The target is a carrier domain-containing protein.

Target sequence: MTEAEVDERIRALIEPFNKKGVTITNDTTFANDLEFDSLTVMDFVAEIEDEFDIIISMNQQAEIETYGQLVTAVHKLQGS

Starting minibinder: SYLEREYGKLFEVLKAEAEKSPKDVISVDDFVRISRDFIKEVGLPHDVANVLDLIQNHPVFDIPAIKKVVDRMLRLAAAQ

In silico complex, binder last:
Amino acid sequence: MTEAEVDERIRALIEPFNKKGVTITNDTTFANDLEFDSLTVMDFVAEIEDEFDIIISMNQQAEIETYGQLVTAVHKLQGS
Amino acid sequence: SYLEREYGKLFEVLKAEAEKSPKDVISVDDFVRISRDFIKEVGLPHDVANVLDLIQNHPVFDIPAIKKVVDRMLRLAAAQ
């Protein structure tokens, strides 16, 4: 799966969570721009893990602050 | 499996504590204390304790929220 295909799928998954209607770019932050709290992050991470059949470790999750970082991390974890 | 059983026991302990209150909620302080004691006593993987750090900004948990957090801990523990 290409990084562009990963991006497309994650955009579909994040839409129900984007309650503020933020325009999502690679620099969009989950905490500040999207205002995700810890429970929302857990729900969203679970959706990602289920969609891509991956597990995001806490070390990896701590390094993911922006949308672009998430797309890159998911692409790498999926491998091929 | 062993991890599913032990995290199931943790969930039931947290749920029982929440059910002592009229609204079926547990404070974050009690959630964290009970979970850390359980993880230490049973000898469960310590890297899931980072989940407990993430929830510190959420003051109370109803039964569905307890399940979300415990399921995250289980998923991370099982991925080792």

All structures and changes in binding described here are computed predictions, not measurements.

## Round 1: R75Y

R75Y, in binder helix 4, gives a much poorer predicted binder than the starting design. The arginine forms salt bridges with target E49 and D50 and lies against target I55. With tyrosine, the binder cannot be placed reliably, probably because a neutral ring cannot pair with those two carboxylates. The starting design remains the current lead.

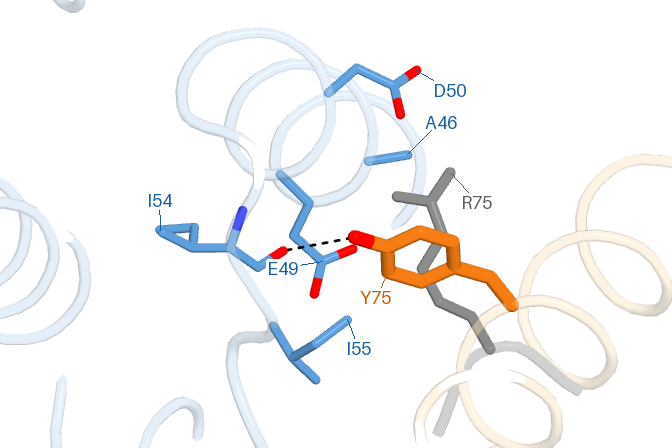
R75Y near target E49, D50 and I55, with the old side chain in gray, the new one in orange and target residues in blue. The close-ups each come from a single predicted structure, whose polar contacts are dashed; the text goes by what most predictions agree on, which may be fewer bonds.

## Round 2: R72K/R75N

The helix 4 pair R72K/R75N comes out far behind in the prediction. Binder R72 normally makes a salt bridge with target E49 and hydrogen bonds to target Q61 and the I56 backbone. The variant has no dependable binding mode. Lysine keeps the charge but lacks arginine's spread of donors, while asparagine removes the charge at 75, so either could be responsible.

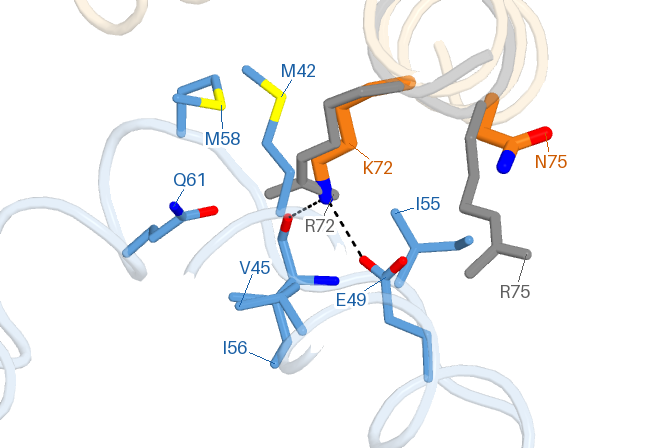
R72K/R75N, with target residues including E49, I56 and Q61.

## Round 3: L54V/N57D

With L54V/N57D, in helix 3 and the following loop, the modelled interface improves greatly. Valine keeps the contact with target M58, although the backbone hydrogen bond from position 54 to target S38 disappears. Binder N57 already hydrogen-bonds to S38; aspartate does so too, while also resting against the serine and bonding to its backbone.

A carboxylate is a good acceptor for a hydroxyl and a backbone amide, which may explain the gain, but the two replacements are not tested separately. Both pass into the current lead.

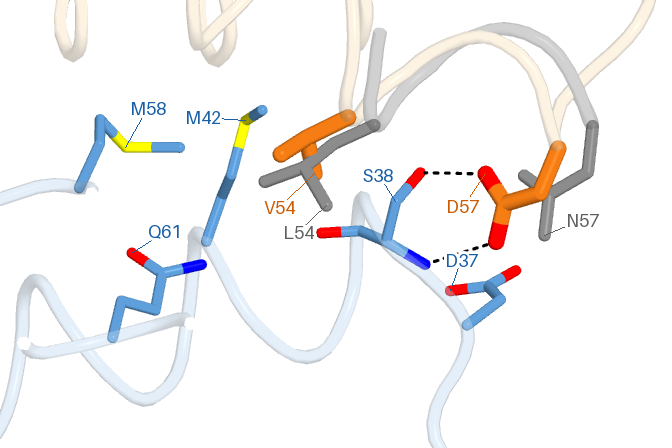
L54V/N57D beside target D37, S38, M42 and M58.

## Round 4: A65E/R75W

A65E/R75W, both in helix 4, is predicted to be very damaging. Glutamate makes fuller contact with target L39 than alanine does. Tryptophan still lies against target I55 but gives up the salt bridges to E49 and D50, and binder R72 loses its hydrogen bond to target Q61. The lost polar contacts are a likely cause, though adding an acid near an acidic surface may contribute.

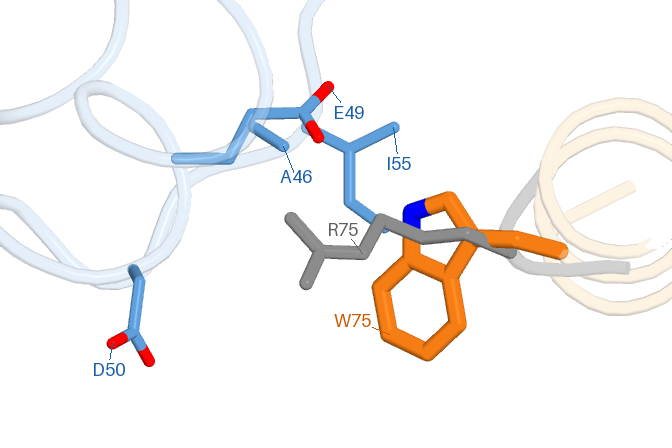
R75W with target A46, E49, D50 and I55.

## Round 5: R72Y/R75I

The predicted effect of R72Y/R75I is strongly negative. Both helix 4 arginines that pair with target E49 are gone, and no reliable complex emerges. Tyrosine and isoleucine offer nonpolar surface, but that presumably cannot substitute for charge pairing at this acidic patch.

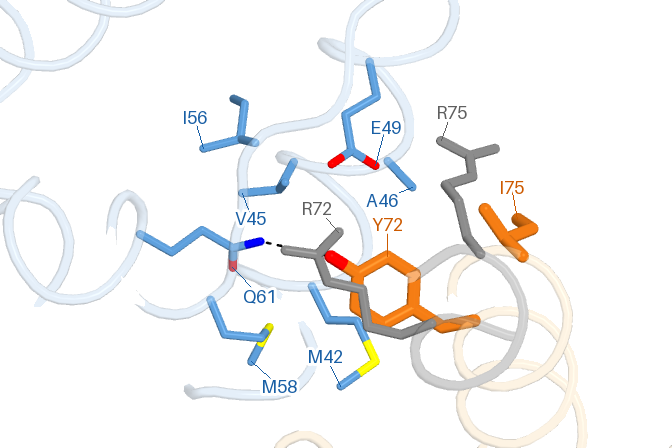
R72Y/R75I near target M42, E49, I56 and Q61.

## Round 6: N50L/L76S

N50L/L76S is a poorer predicted binder than the current lead. In helix 3, leucine keeps the contact with target M58 and adds N59. In helix 4, serine only grazes target S57 and M58, where L76 sat against the methionine. Binder V54 and R72 gain contacts with target S38 and M58, respectively, while R75 leaves target I55. Lost hydrophobic cover at 76 may outweigh the additions.

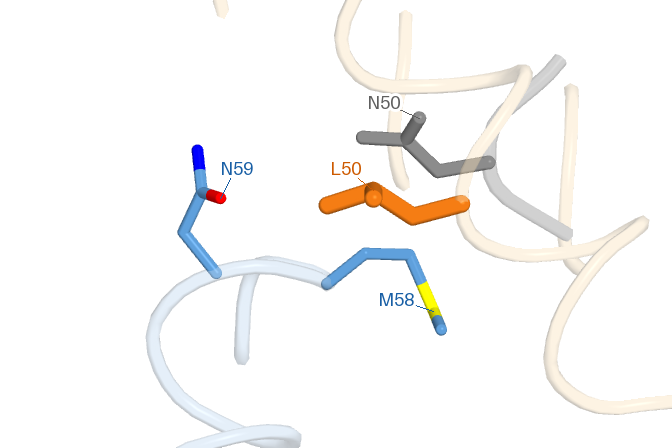
N50L next to target M58 and N59.

## Round 7: D57L/L76M

The modelled interface deteriorates sharply with D57L/L76M. Leucine in the binder loop cannot reproduce the aspartate's hydrogen bonds to target S38 and finds no lasting contact, whereas methionine at 76 still meets target M58. That points to position 57 as the likelier cause. New bonds, from the binder V54 backbone to S38 and from R75 to the target A46 backbone, apparently do not compensate.

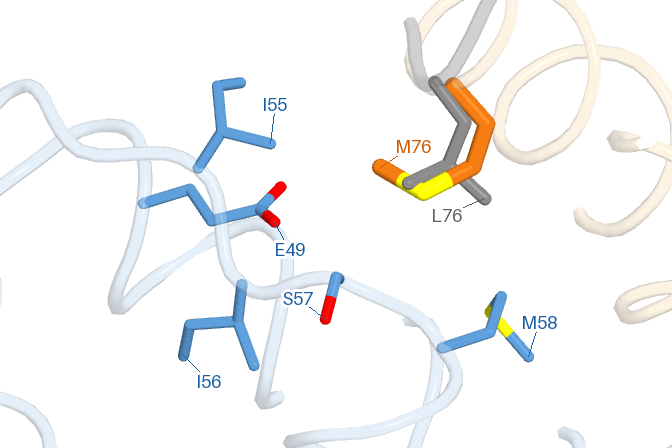
L76M with target I55, I56, S57 and M58.

## Round 8: D57T/L76F

D57T/L76F falls far behind the current lead in the prediction. The binder's placement becomes too uncertain to read new contacts. Threonine may be a poor stand-in for the carboxylate at target S38, or phenylalanine may be too bulky for leucine's place beside target M58.

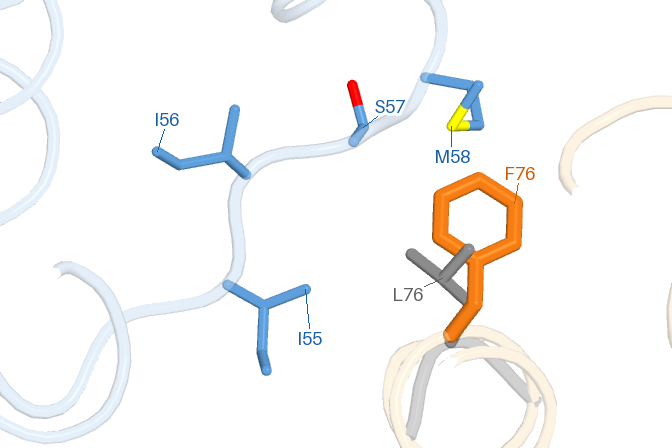
L76F near target I55, I56, S57 and M58.

## Round 9: I55R

I55R, in binder helix 3, has a strongly negative predicted effect. The isoleucine only brushes target S38 and M42, yet with arginine there is no trustworthy docked arrangement. A long, charged side chain may fit badly here or disturb the binder's own packing.

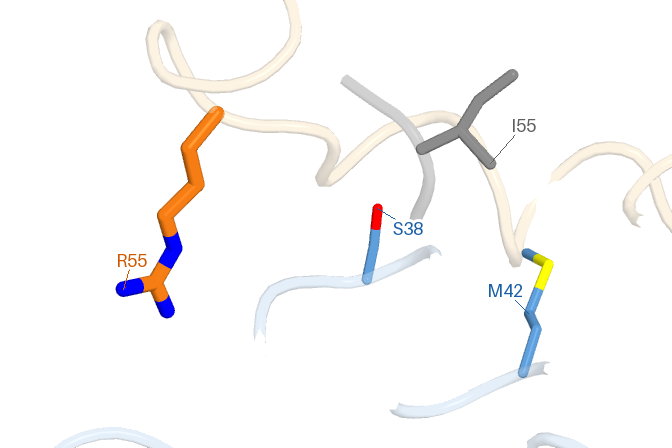
Binder I55R, laid onto the earlier design's pose, beside target S38 and M42.

## Round 10: I55Y

At the same binder position, I55Y makes a far poorer predicted binder. The light contacts with target S38 and M42 again give way to an uncertain complex. Tyrosine is neutral, so charge alone cannot explain both results; shape or polarity may matter more.

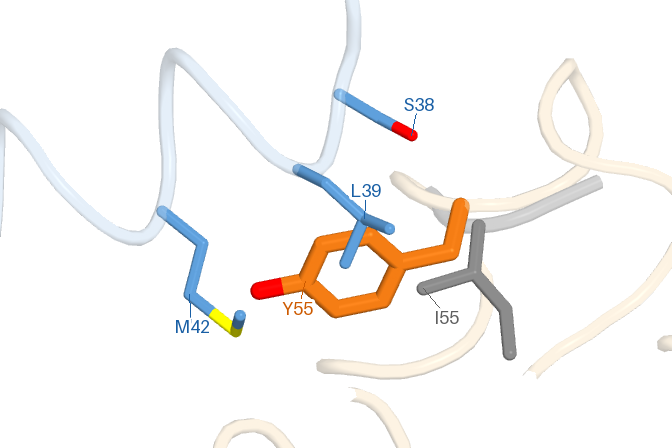
Binder I55Y with target S38, L39 and M42.

## Round 11: A49S/H58F

A49S/H58F is predicted to do considerable damage. Binder position 49, in helix 3, has no persistent target contact with either side chain. In the loop, phenylalanine keeps histidine's contact with target L39 and adds D37, but neighbouring binder D57 no longer rests against target S38. A disturbed loop or a less stable helix is possible, though the contacts hardly explain so large a loss.

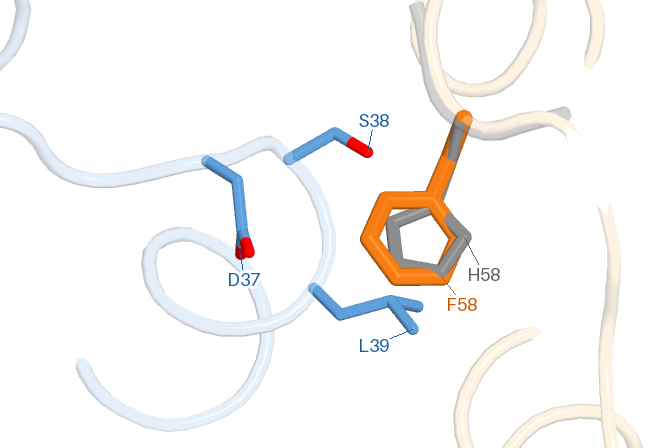
H58F beside target D37, S38 and L39.

## Round 12: I55H

With binder I55H, the modelled interface deteriorates greatly. Histidine actually engages more than isoleucine does, touching target S38, L39 and M42 and hydrogen-bonding to the serine. Meanwhile, binder D57 loses its packing against S38. Taken with arginine and tyrosine, this suggests that position 55 needs a compact aliphatic side chain more than additional target contacts.

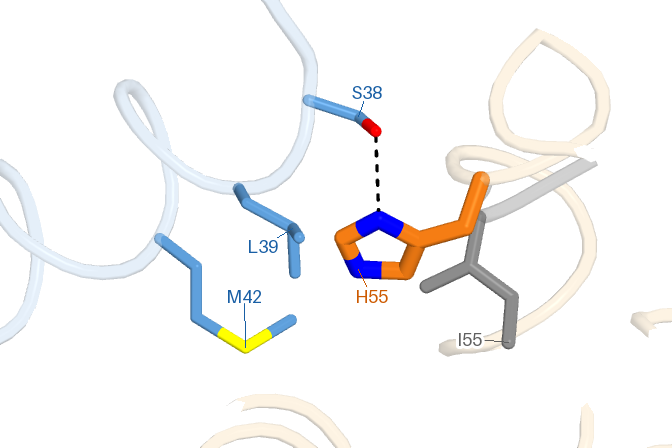
Binder I55H near target S38, L39 and M42.

## Round 13: D57L/K68L

D57L/K68L comes out behind in the prediction. Leucine at 57 again lets go of target S38. In helix 4, leucine at 68 trades the salt bridge to target D43 for nonpolar contact spanning L39, M42 and D43. Target M42 also gains binder V54 and loses V69, while binder R75 reaches target A46.

The loss is smaller than with D57L/L76M, but without either replacement alone, the effect of K68L remains open.

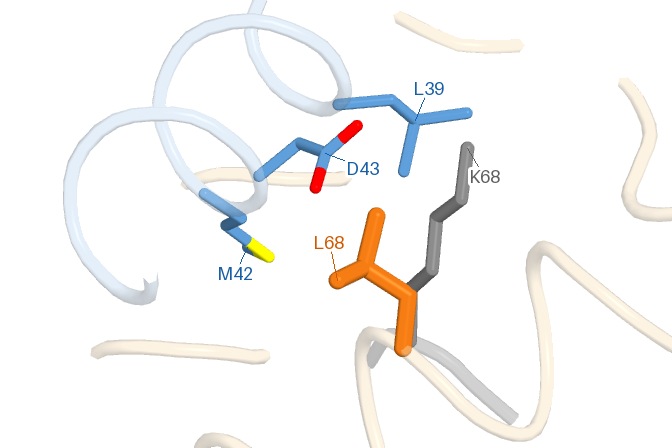
K68L with target L39, M42 and D43.

## Round 14: N50H/R72D

For N50H/R72D, the predicted effect is large and negative. No convincing complex forms, so it is unclear whether histidine could keep the helix 3 contact with target M58. Aspartate at 72 removes the donors for target I56 and Q61 and would put a negative charge near E49, making it the more plausible culprit.

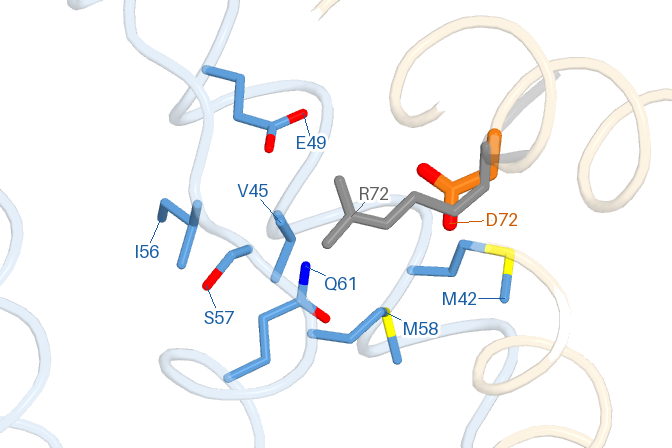
R72D among target M42, E49, I56 and Q61.

## Round 15: H46Q

H46Q, in helix 3, yields a better predicted binder. Neither histidine nor glutamine holds a contact with the target. However, adjacent binder D47 now settles against target S57 and M58 and hydrogen-bonds to the M58 backbone. The benefit therefore seems indirect, perhaps through a shift in how this part of the helix sits. Q46 joins V54 and D57 in the current lead.

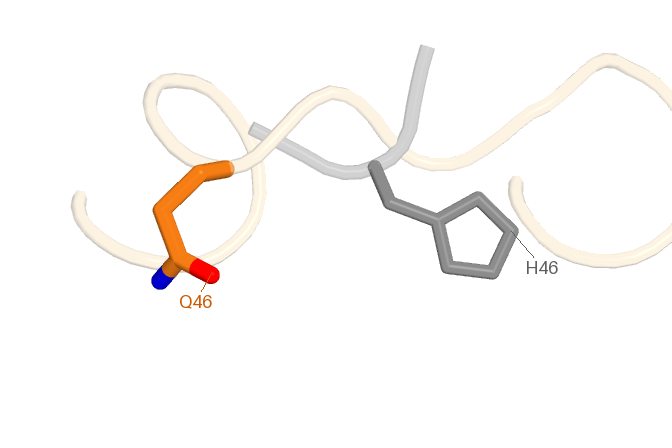
H46Q, with the old binder laid onto the new pose and no target residue near enough to draw.

## Round 16: Y7F/F61L

Y7F/F61L is predicted to be highly advantageous. Position 7, in helix 1, has no sustained target contact before or after, and leucine in the loop keeps phenylalanine's contact with target L39. Binder A65 now also meets L39, and D47 adds a hydrogen bond to the target N59 backbone. Binder R75 shifts its packing from target E49 and I55 to A46 while keeping its salt bridges.

The smaller leucine may let the binder seat better, or removing the tyrosine hydroxyl may adjust its fold. Both replacements are kept.

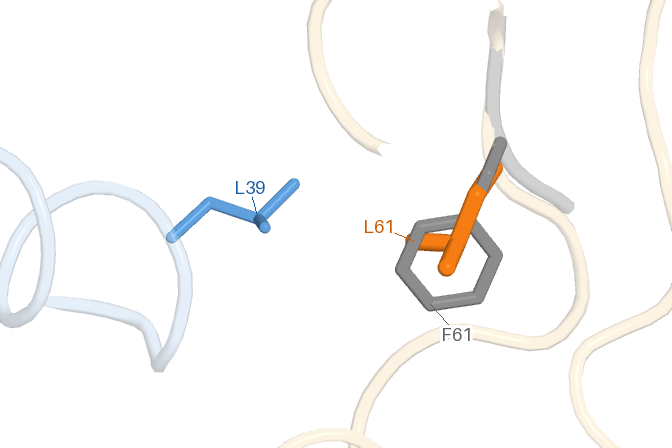
F61L beside target L39.

## What the predictions favor

The best design in the series carries Y7F/H46Q/L54V/N57D/F61L and is a far better predicted binder than the start.

Final sequence: SYLEREFGKLFEVLKAEAEKSPKDVISVDDFVRISRDFIKEVGLPQDVANVLDVIQDHPVLDIPAIKKVVDRMLRLAAAQ

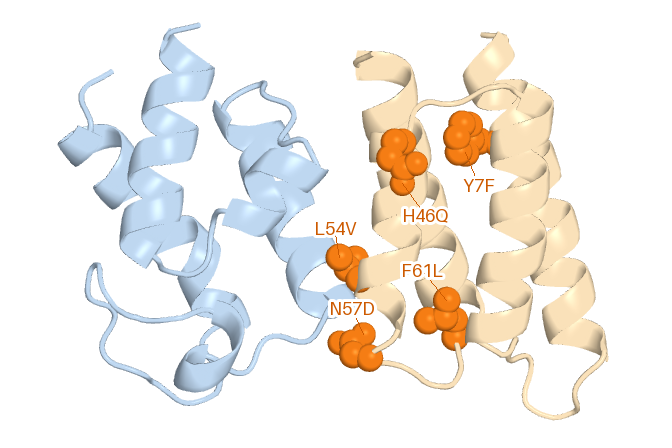
The final complex, with the target in pale blue, the binder in pale orange and side chains that differ from the start as orange spheres.

The predictions favor arginines at binder positions 72 and 75, facing the target's E49/D50 patch, with R72 also bonding to target Q61 and the I56 backbone. Every variant that changes either falls far behind, although only R75 is changed alone. Binder K68 pairs with target D43, but its necessity is less clear.

Binder aspartates supply further polar anchors: D57 at target S38, and D47 at the backbone of target M58 and N59. Around target M58, the preferred design places N50 and the aliphatic V51, V54 and L76. Binder L61, A65 and H58 cover target L39, and binder V69 meets target M42. Away from direct contact, Q46 is favored, as is F7 in combination with L61.

The predictions argue against neutralizing the arginines, replacing D57 with leucine or threonine, or putting a charged or aromatic side chain at binder position 55. Extra contacts offer little when they come at the expense of the existing polar anchors.